Design review of a nanobody against a DUF2285 domain-containing protein

The surface covered by this nanobody was a largely helical face of a DUF2285 domain-containing protein from Sphingomonadaceae, where leucines and aromatic side chains lay among charged ones. Neither the structures nor the binding outcomes below rest on experiments; all are predictions.

Target sequence: MNSASFSETLPHCDHVTDYDLSHLRTYLQLLDIAAQGRIDWTEAVYQVFEIEPAEDPVRARRLYDAHLDRARWMTRHGYRQLAAFERTDPRFR

Starting nanobody, 115 residues: QVQLVESGGALVQPGGSLRLSCAASGFSIKYSLFRWYRQAPGKEREWVAGMIVLLGPTSYEDSVKGRFTISRDDARNTVYLQMNSLKPEDTAVYYCNVLDEGHYWGQGTQVTVSS

Predicted structure:
Amino acid sequence: MNSASFSETLPHCDHVTDYDLSHLRTYLQLLDIAAQGRIDWTEAVYQVFEIEPAEDPVRARRLYDAHLDRARWMTRHGYRQLAAFERTDPRFR
Amino acid sequence: QVQLVESGGALVQPGGSLRLSCAASGFSIKYSLFRWYRQAPGKEREWVAGMIVLLGPTSYEDSVKGRFTISRDDARNTVYLQMNSLKPEDTAVYYCNVLDEGHYWGQGTQVTVSS
């Protein structure tokens, strides 16, 4: 498959989605970079999404903003939902 | 490429302690939702403990709470399970698992708690 598919818009959703489950690493990478405060958003986009921001800066900024916003929601709400689900999954074998 | 390798399983007497290791290669475990599972003979695999490695929050199954502790060593790309006050019912094969863009499992390490 050609590199991970990223959506430029993520709906504000109160539950963890299938898209979230396939982009958990993306969210954590963005949170780590943002917490350090040492690199700008274009470098973050290059490192995390593996695209060159200069080639399409509008798309690059949309990806960054959408995924960072969602990553912050995951920290406040989403990971708690995942932890509860996984504690009750007896069928994983 | 991507690999998880558990180690540290052994035979130990009740009340003893062990530390299990899960070493990751091919990816940074720091950006993972990490879990320990176990499977006793004749039983289904059950979740034991979990950690959002970057952020730090941990959770534990009720029967191990207070006895088991997850910790990490980012420099060694490794997550640990410290098991104290071991009981015969802790006897199982212990597996590490990472929920990421895919499910990755180790091969397991045998823990036996017996007199």

Residues are numbered sequentially along each chain, without an antibody numbering scheme. In the starting model, the binder's CDR1 lay across target Leu24, Arg25, Leu28, Gln29 and Asp32 and reached target Glu86. CDR2 met target Leu28, Asp32, Thr75 and Tyr79, while CDR3 met target Ser22, Leu24, Arg25 and Phe92. The framework touched target Arg87, Phe92 and Arg93. The starting nanobody served as the first running best.

Step 1. Asp100Gly, set against the running best, came out better in the prediction and was carried forward. In CDR3, Asp100 had formed a salt bridge with target Arg25, whereas glycine only grazed target Leu24 and Arg25. The binder's Glu101 moved against Arg25, while its Phe27 left that residue and its Leu55 left target Tyr79. Room or backbone flexibility at position 100 may have been worth more than the salt bridge.

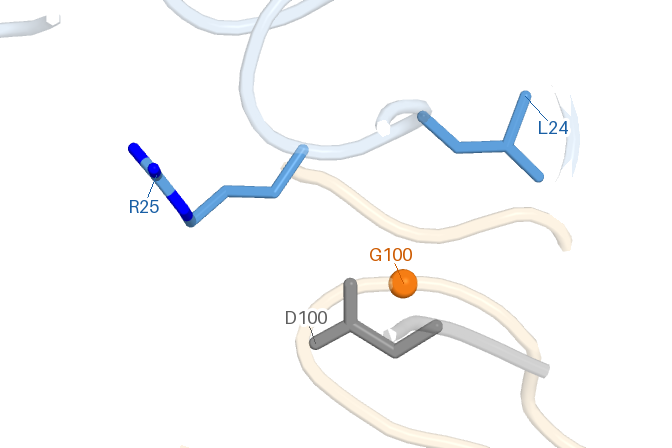
Asp100Gly beside target Leu24 and Arg25, with the old side chain gray, the new one orange and target residues blue. Dashes in these pictures mark polar contacts in a single prediction; the discussion ignores those that don't recur across predictions.

Step 2. Introducing Leu54Gly was predicted to lower binding sharply, and the edit was dropped. Leu54 in CDR2 had rested against target Leu28 and Asp32; with glycine, the binder could not be placed reliably. Removing the side chain probably uncovered a hydrophobic patch and loosened the loop.

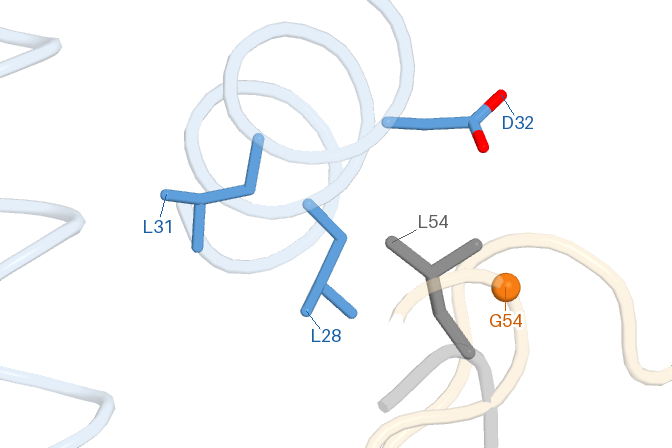
Leu54Gly beside target Leu28, Leu31 and Asp32.

Step 3. With Leu54Ile installed, the design was modelled as a far inferior binder and was set aside. Isoleucine met the same target Leu28 and Asp32, and the only contact lost was between framework Trp105 and target Phe92. That hardly explains so large a drop. Since neither glycine nor isoleucine served, the site may need leucine's particular shape.

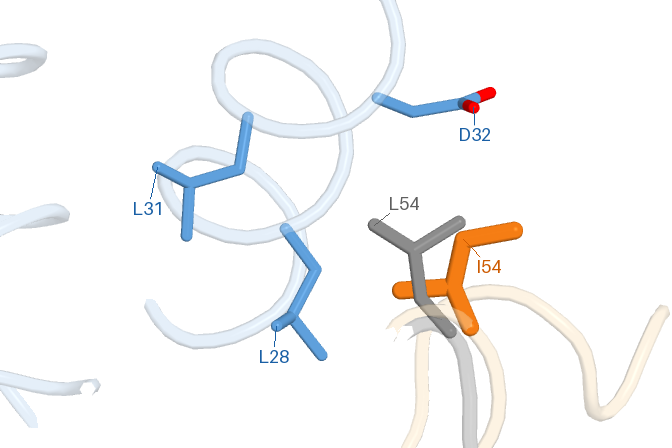
Leu54Ile beside target Leu28, Leu31 and Asp32.

Step 4. Once Ile52Met/Leu55Met/Glu101Gln was in the sequence, predicted affinity was much lower, and the running best stood. The binder's Ile52 had touched target Tyr79, its Leu55 target Leu28 and Thr75, and its Glu101 target Arg25. The variant had no dependable docking arrangement. More flexible side chains in CDR2 or the loss of a charge in CDR3 could have contributed, but the effects could not be separated.

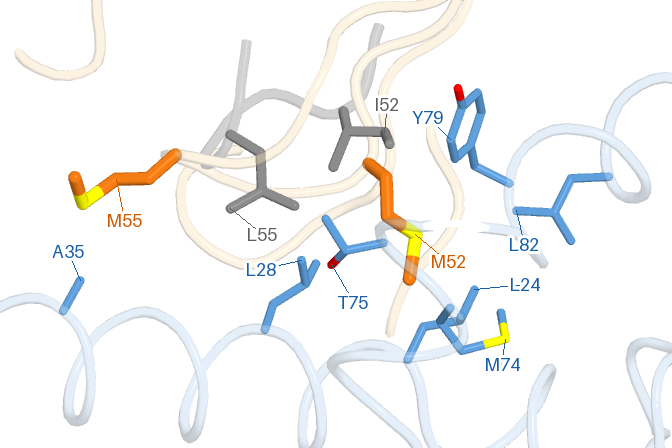
Ile52Met and Leu55Met, with target residues including Leu28, Thr75 and Tyr79.

Step 5. Ile52Leu, assessed alone, underperformed the running best in the prediction and was not kept. This CDR2 position traded its contact with target Tyr79 for one with target Leu28. The binder's Leu55 lost Leu28 in turn, and its Trp105 lost target Phe92. Moving the branch point of the side chain seems to have unsettled how the neighbors shared this hydrophobic surface.

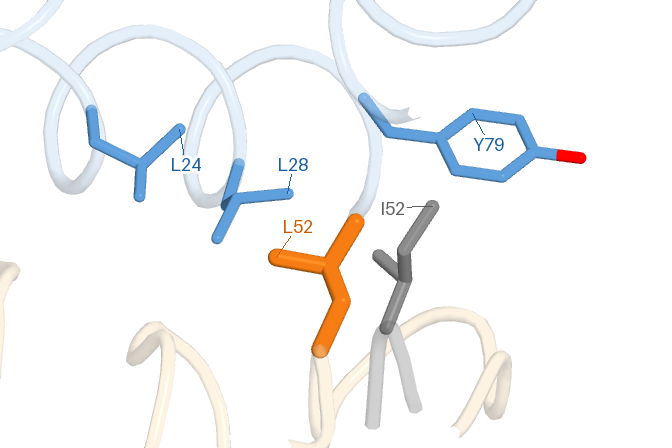
Ile52Leu beside target Leu24, Leu28 and Tyr79.

Step 6. With Leu55Pro in place, the target was predicted to be engaged far worse than by the running best, so leucine stayed. It had bridged target Leu28 and Thr75, and no trustworthy complex emerged without it. Proline has less reach and restricts the backbone, either of which could have disturbed CDR2.

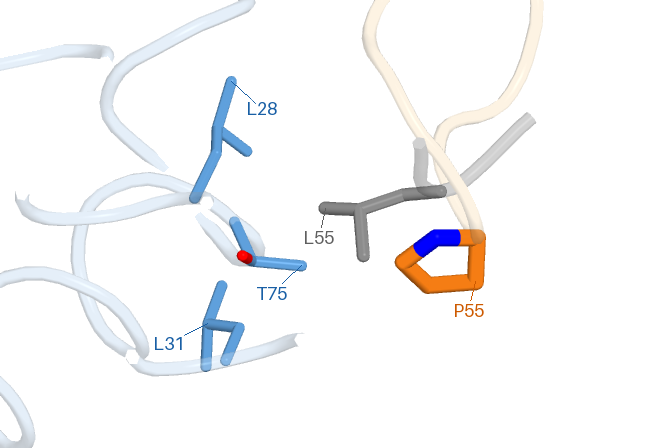
Leu55Pro, overlaid on the earlier design's pose, beside target Leu28, Leu31 and Thr75.

Step 7. Tyr31Thr/Leu99Ile/Glu101Asp came out far worse than the running best in the computed comparison and was discarded. Tyr31 in CDR1 had spanned target Arg25, Leu28, Gln29 and Asp32, with a hydrogen bond to Asp32. In CDR3, Leu99 had touched target Leu24 and Phe92, and Glu101 target Arg25. The variant's position on the target was uncertain. Threonine could hardly cover what the ring had, though this step did not isolate that edit.

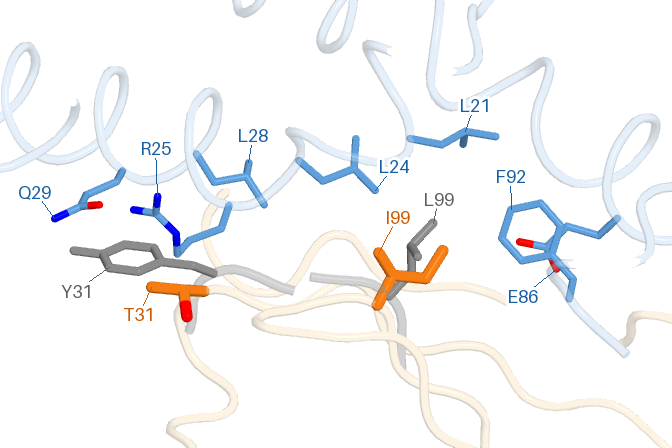
Tyr31Thr and Leu99Ile, overlaid on the earlier design's pose, with target residues including Leu24, Arg25, Leu28 and Phe92.

Step 8. Introducing Glu101Asp alone was predicted to raise binding, and the variant became the running best. Glutamate had merely leaned on target Arg25; aspartate kept that contact and added a salt bridge, perhaps because the shorter side chain placed its carboxylate better. The binder's Trp47 also gained target Glu86, and its Leu55 regained target Tyr79. The drop in step 7 therefore probably involved one or both of the other edits.

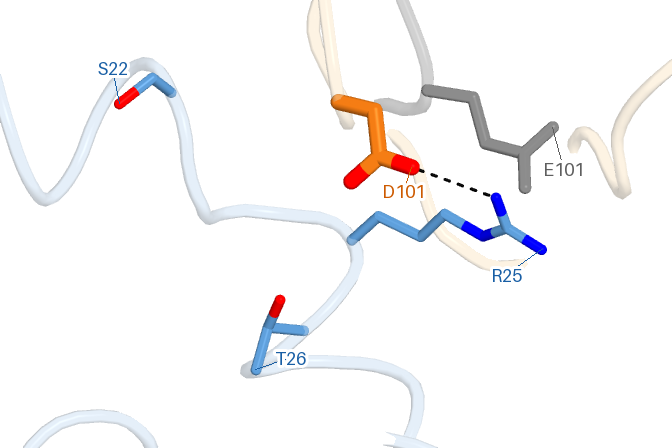
Glu101Asp beside target Ser22, Arg25 and Thr26.

Step 9. With Tyr31His/Leu55Trp/Gly100Ser installed, the design was predicted to be a much poorer binder and was left behind. The binder's His31 kept the hydrogen bond to target Asp32 but no longer reached target Arg25. Its Trp55 exchanged target Tyr79 for target Leu31. Gly100 had by now formed a backbone hydrogen bond with target Leu24, while serine only brushed that region. The salt bridge from binder Arg35 to target Glu86 also disappeared. With losses so widespread, no single edit could be blamed.

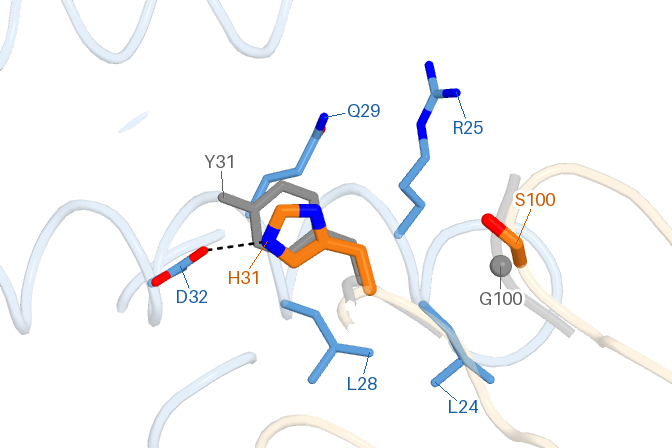
Tyr31His and Gly100Ser beside target Leu24, Arg25, Leu28, Gln29 and Asp32.

Step 10. Once Pro57Phe was in the sequence, computed affinity was lower, and the edit was not retained. Pro57 in CDR2 had made no lasting contact with the target, and phenylalanine only skimmed target Thr75 and Tyr79. These contacts did not account for the decline.

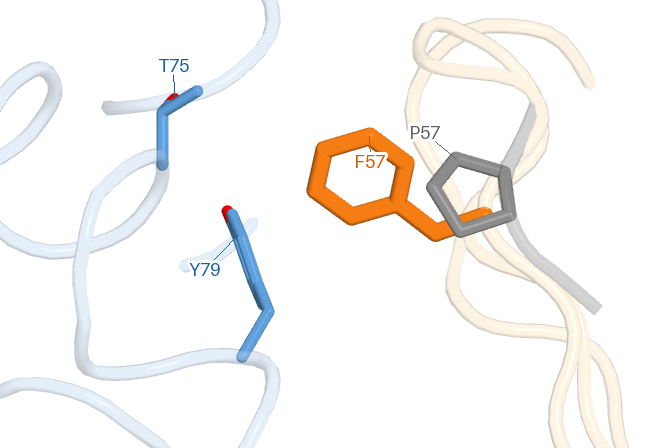
Pro57Phe beside target Thr75 and Tyr79.

Step 11. On assessment, Ser32Lys/Leu54Ile/Gly100Leu was predicted to underperform the running best by a wide margin and was rejected. The binder's Ser32 had lightly touched target Leu28, its Leu54 had met target Leu28 and Asp32, and its Gly100 had bonded to the backbone of target Leu24. No reliable binding mode was found. Leu54Ile had already been costly alone, so the result said little about the other two edits.

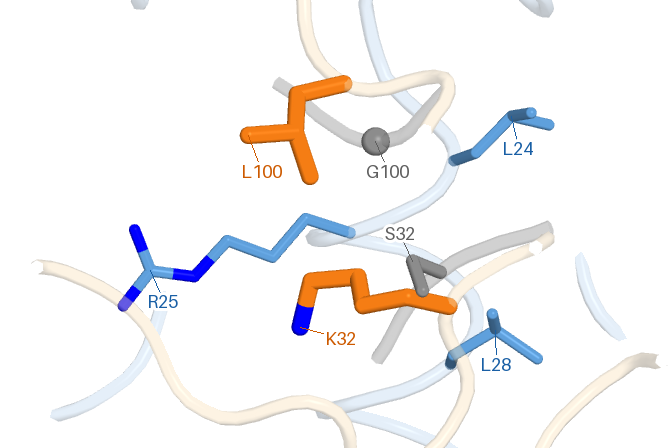
Gly100Leu and Ser32Lys, overlaid on the earlier design's pose, beside target Leu24, Arg25 and Leu28.

Step 12. With Arg35Tyr in place, modelled engagement of the target was worse than for the running best, and arginine was kept. At the end of CDR1, it had formed a salt bridge with target Glu86 and lain against target Phe92. Tyrosine hydrogen-bonded to Glu86 but gave up both the charge pairing and Phe92. A new hydrogen bond from binder His103 to the backbone of target Arg91 apparently did not compensate.

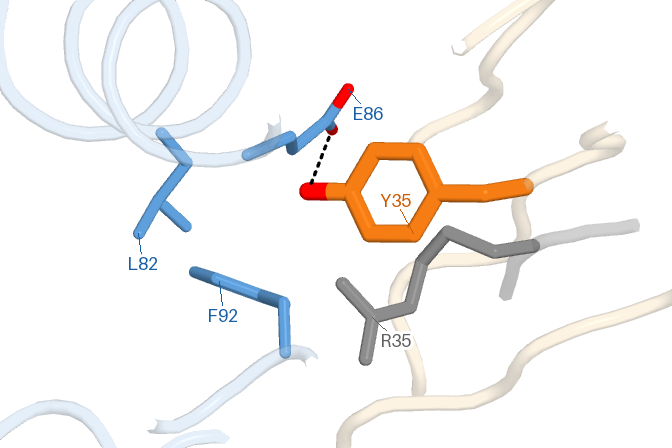
Arg35Tyr beside target Leu82, Glu86 and Phe92.

Step 13. Leu55Lys/Leu99Arg/Asp101Gly, compared with the running best, was far worse in the prediction and went no further. The binder's Leu55 had covered target Leu28, Thr75 and Tyr79, its Leu99 had touched target Leu24, and its Asp101 had paired with target Arg25. The model settled on no convincing complex. Putting positive charges at two largely hydrophobic sites while removing a salt bridge offered several plausible causes, none tested separately.

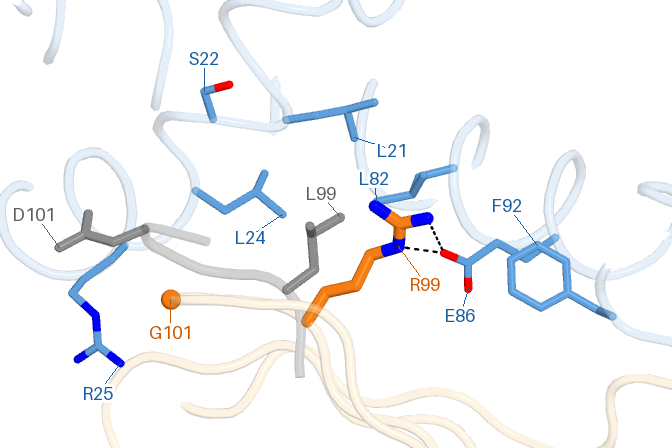
Leu99Arg and Asp101Gly, with target residues including Leu24, Arg25, Glu86 and Phe92.

Step 14. Introducing Ser32Thr/Leu33Tyr/His103Asn was expected to raise binding, and all three edits were carried forward. In CDR1, Leu33 had by then touched only target Leu82; tyrosine also reached target Glu86 and Phe92 and hydrogen-bonded to Glu86. The binder's Thr32 grazed target Leu28 as serine had, and its Asn103 gave up histidine's faint contact with Phe92. Framework Tyr37 gained a hydrogen bond to Glu86 but no longer lay against Phe92, and framework Trp47 left target Arg87. The richer bonding around Glu86 is a plausible explanation, although no variant isolated any of these edits.

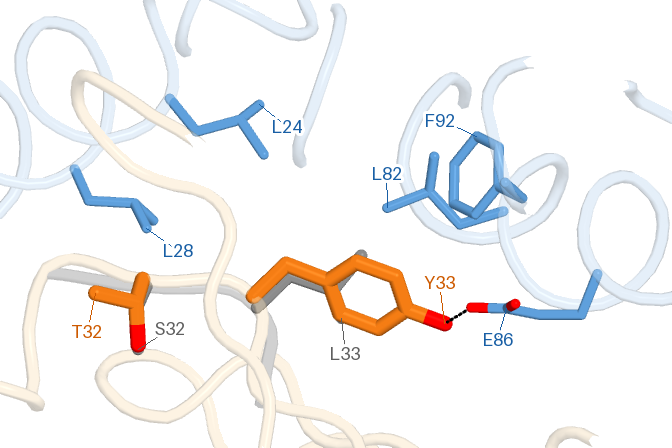
Leu33Tyr and Ser32Thr beside target Leu24, Leu28, Leu82, Glu86 and Phe92.

Step 15. With Phe34Val installed, the design was modelled as a roughly equivalent binder, and the running best was unchanged. Neither side chain at this CDR1 position was in sustained contact with the target. The binder's neighboring Tyr33 and Arg35 both lost target Phe92, suggesting that those contacts were not essential.

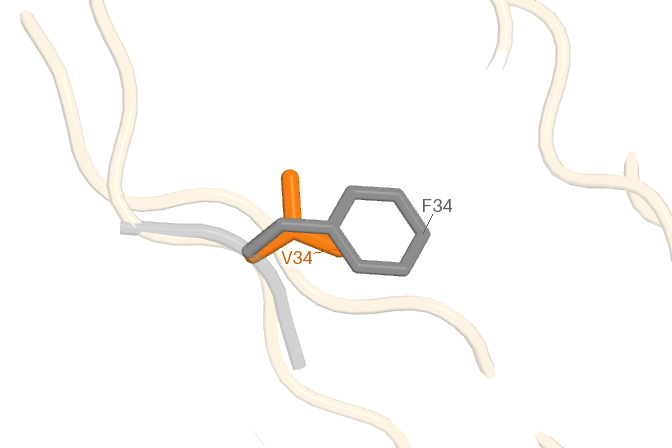
Phe34Val, with no target residue near enough to be drawn.

Step 16. Once Gly100Asn was in the sequence, predicted affinity was lower, so glycine remained. Its backbone had hydrogen-bonded to the backbones of target Leu24 and Arg25. Asparagine kept the bond to Leu24 but met Arg25 without one, and binder Arg35 lost target Phe92. As with aspartate at the start, a side chain here may have hindered the close approach of the two main chains.

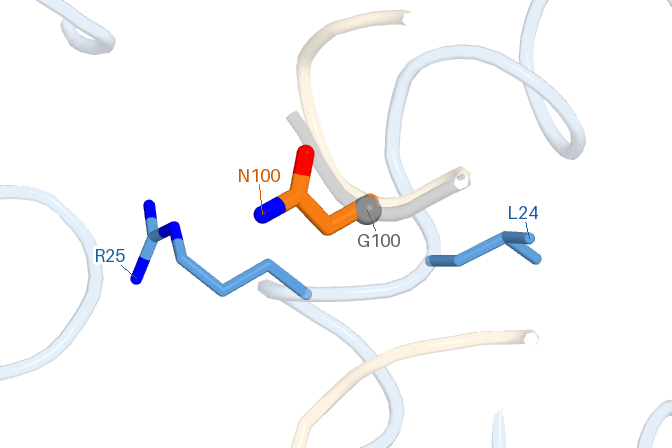
Gly100Asn beside target Leu24 and Arg25.

Step 17. Assessed together, the edits Phe34Val/Pro57Phe/Thr58Ile were predicted to perform about like the running best and were not adopted. The binder's Phe57 now lay against target Tyr79, Arg80 and Ala83, where proline had made no lasting contact, while its positions 34 and 58 stayed clear of the target. Binder Trp47 regained target Arg87, but binder Tyr33 and Arg35 lost target Phe92, and binder Tyr37 lost its hydrogen bond to target Glu86. Gains and losses may have cancelled.

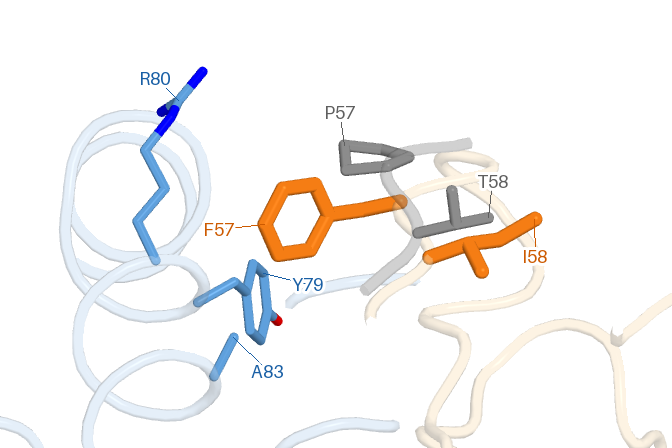
Pro57Phe and Thr58Ile beside target Tyr79, Arg80 and Ala83.

The best design overall was that of step 14, carrying Ser32Thr/Leu33Tyr/Asp100Gly/Glu101Asp/His103Asn. It was predicted to bind far better than the starting nanobody, and its interface was modelled with confidence.

Final sequence: QVQLVESGGALVQPGGSLRLSCAASGFSIKYTYFRWYRQAPGKEREWVAGMIVLLGPTSYEDSVKGRFTISRDDARNTVYLQMNSLKPEDTAVYYCNVLGDGNYWGQGTQVTVSS

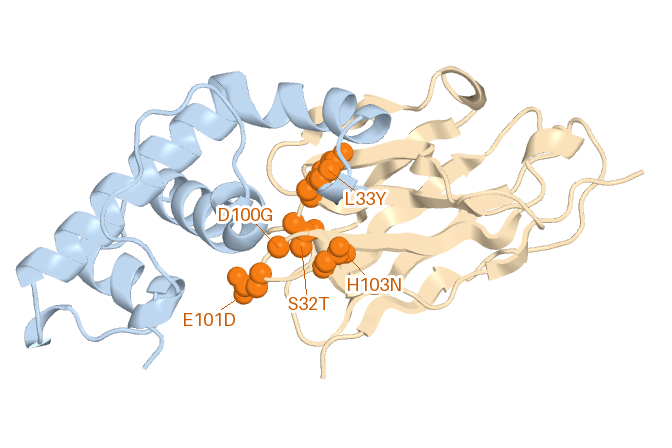
The whole final complex, with the target pale blue, the binder pale orange and side chains that differ from the start shown as orange spheres.

Around target Leu24 and Arg25, the predictions favored glycine at binder position 100, for backbone hydrogen bonds, and aspartate at 101, for the salt bridge. Across target Leu28, Thr75 and Tyr79, they favored the binder's original hydrophobic Ile52, Leu54 and Leu55, where even an isomer swap at 52 or 54 was costly. Target Glu86 was best served by a positive Arg35 on the binder, accompanied by hydrogen bonds from its Tyr33, Tyr37 and Trp47. The best model also paired binder Lys30 and Tyr31 with target Asp32, and binder Asp62 with target Arg87, though none of these was edited alone.

The predictions argued against a side chain at binder position 100, proline at 55 and a neutral tyrosine at 35. Combinations that replaced binder Tyr31 or Leu99 also fared badly, with the cause unresolved. Shrinking binder Phe34 or adding an aromatic ring at binder position 57 brought no predicted gain.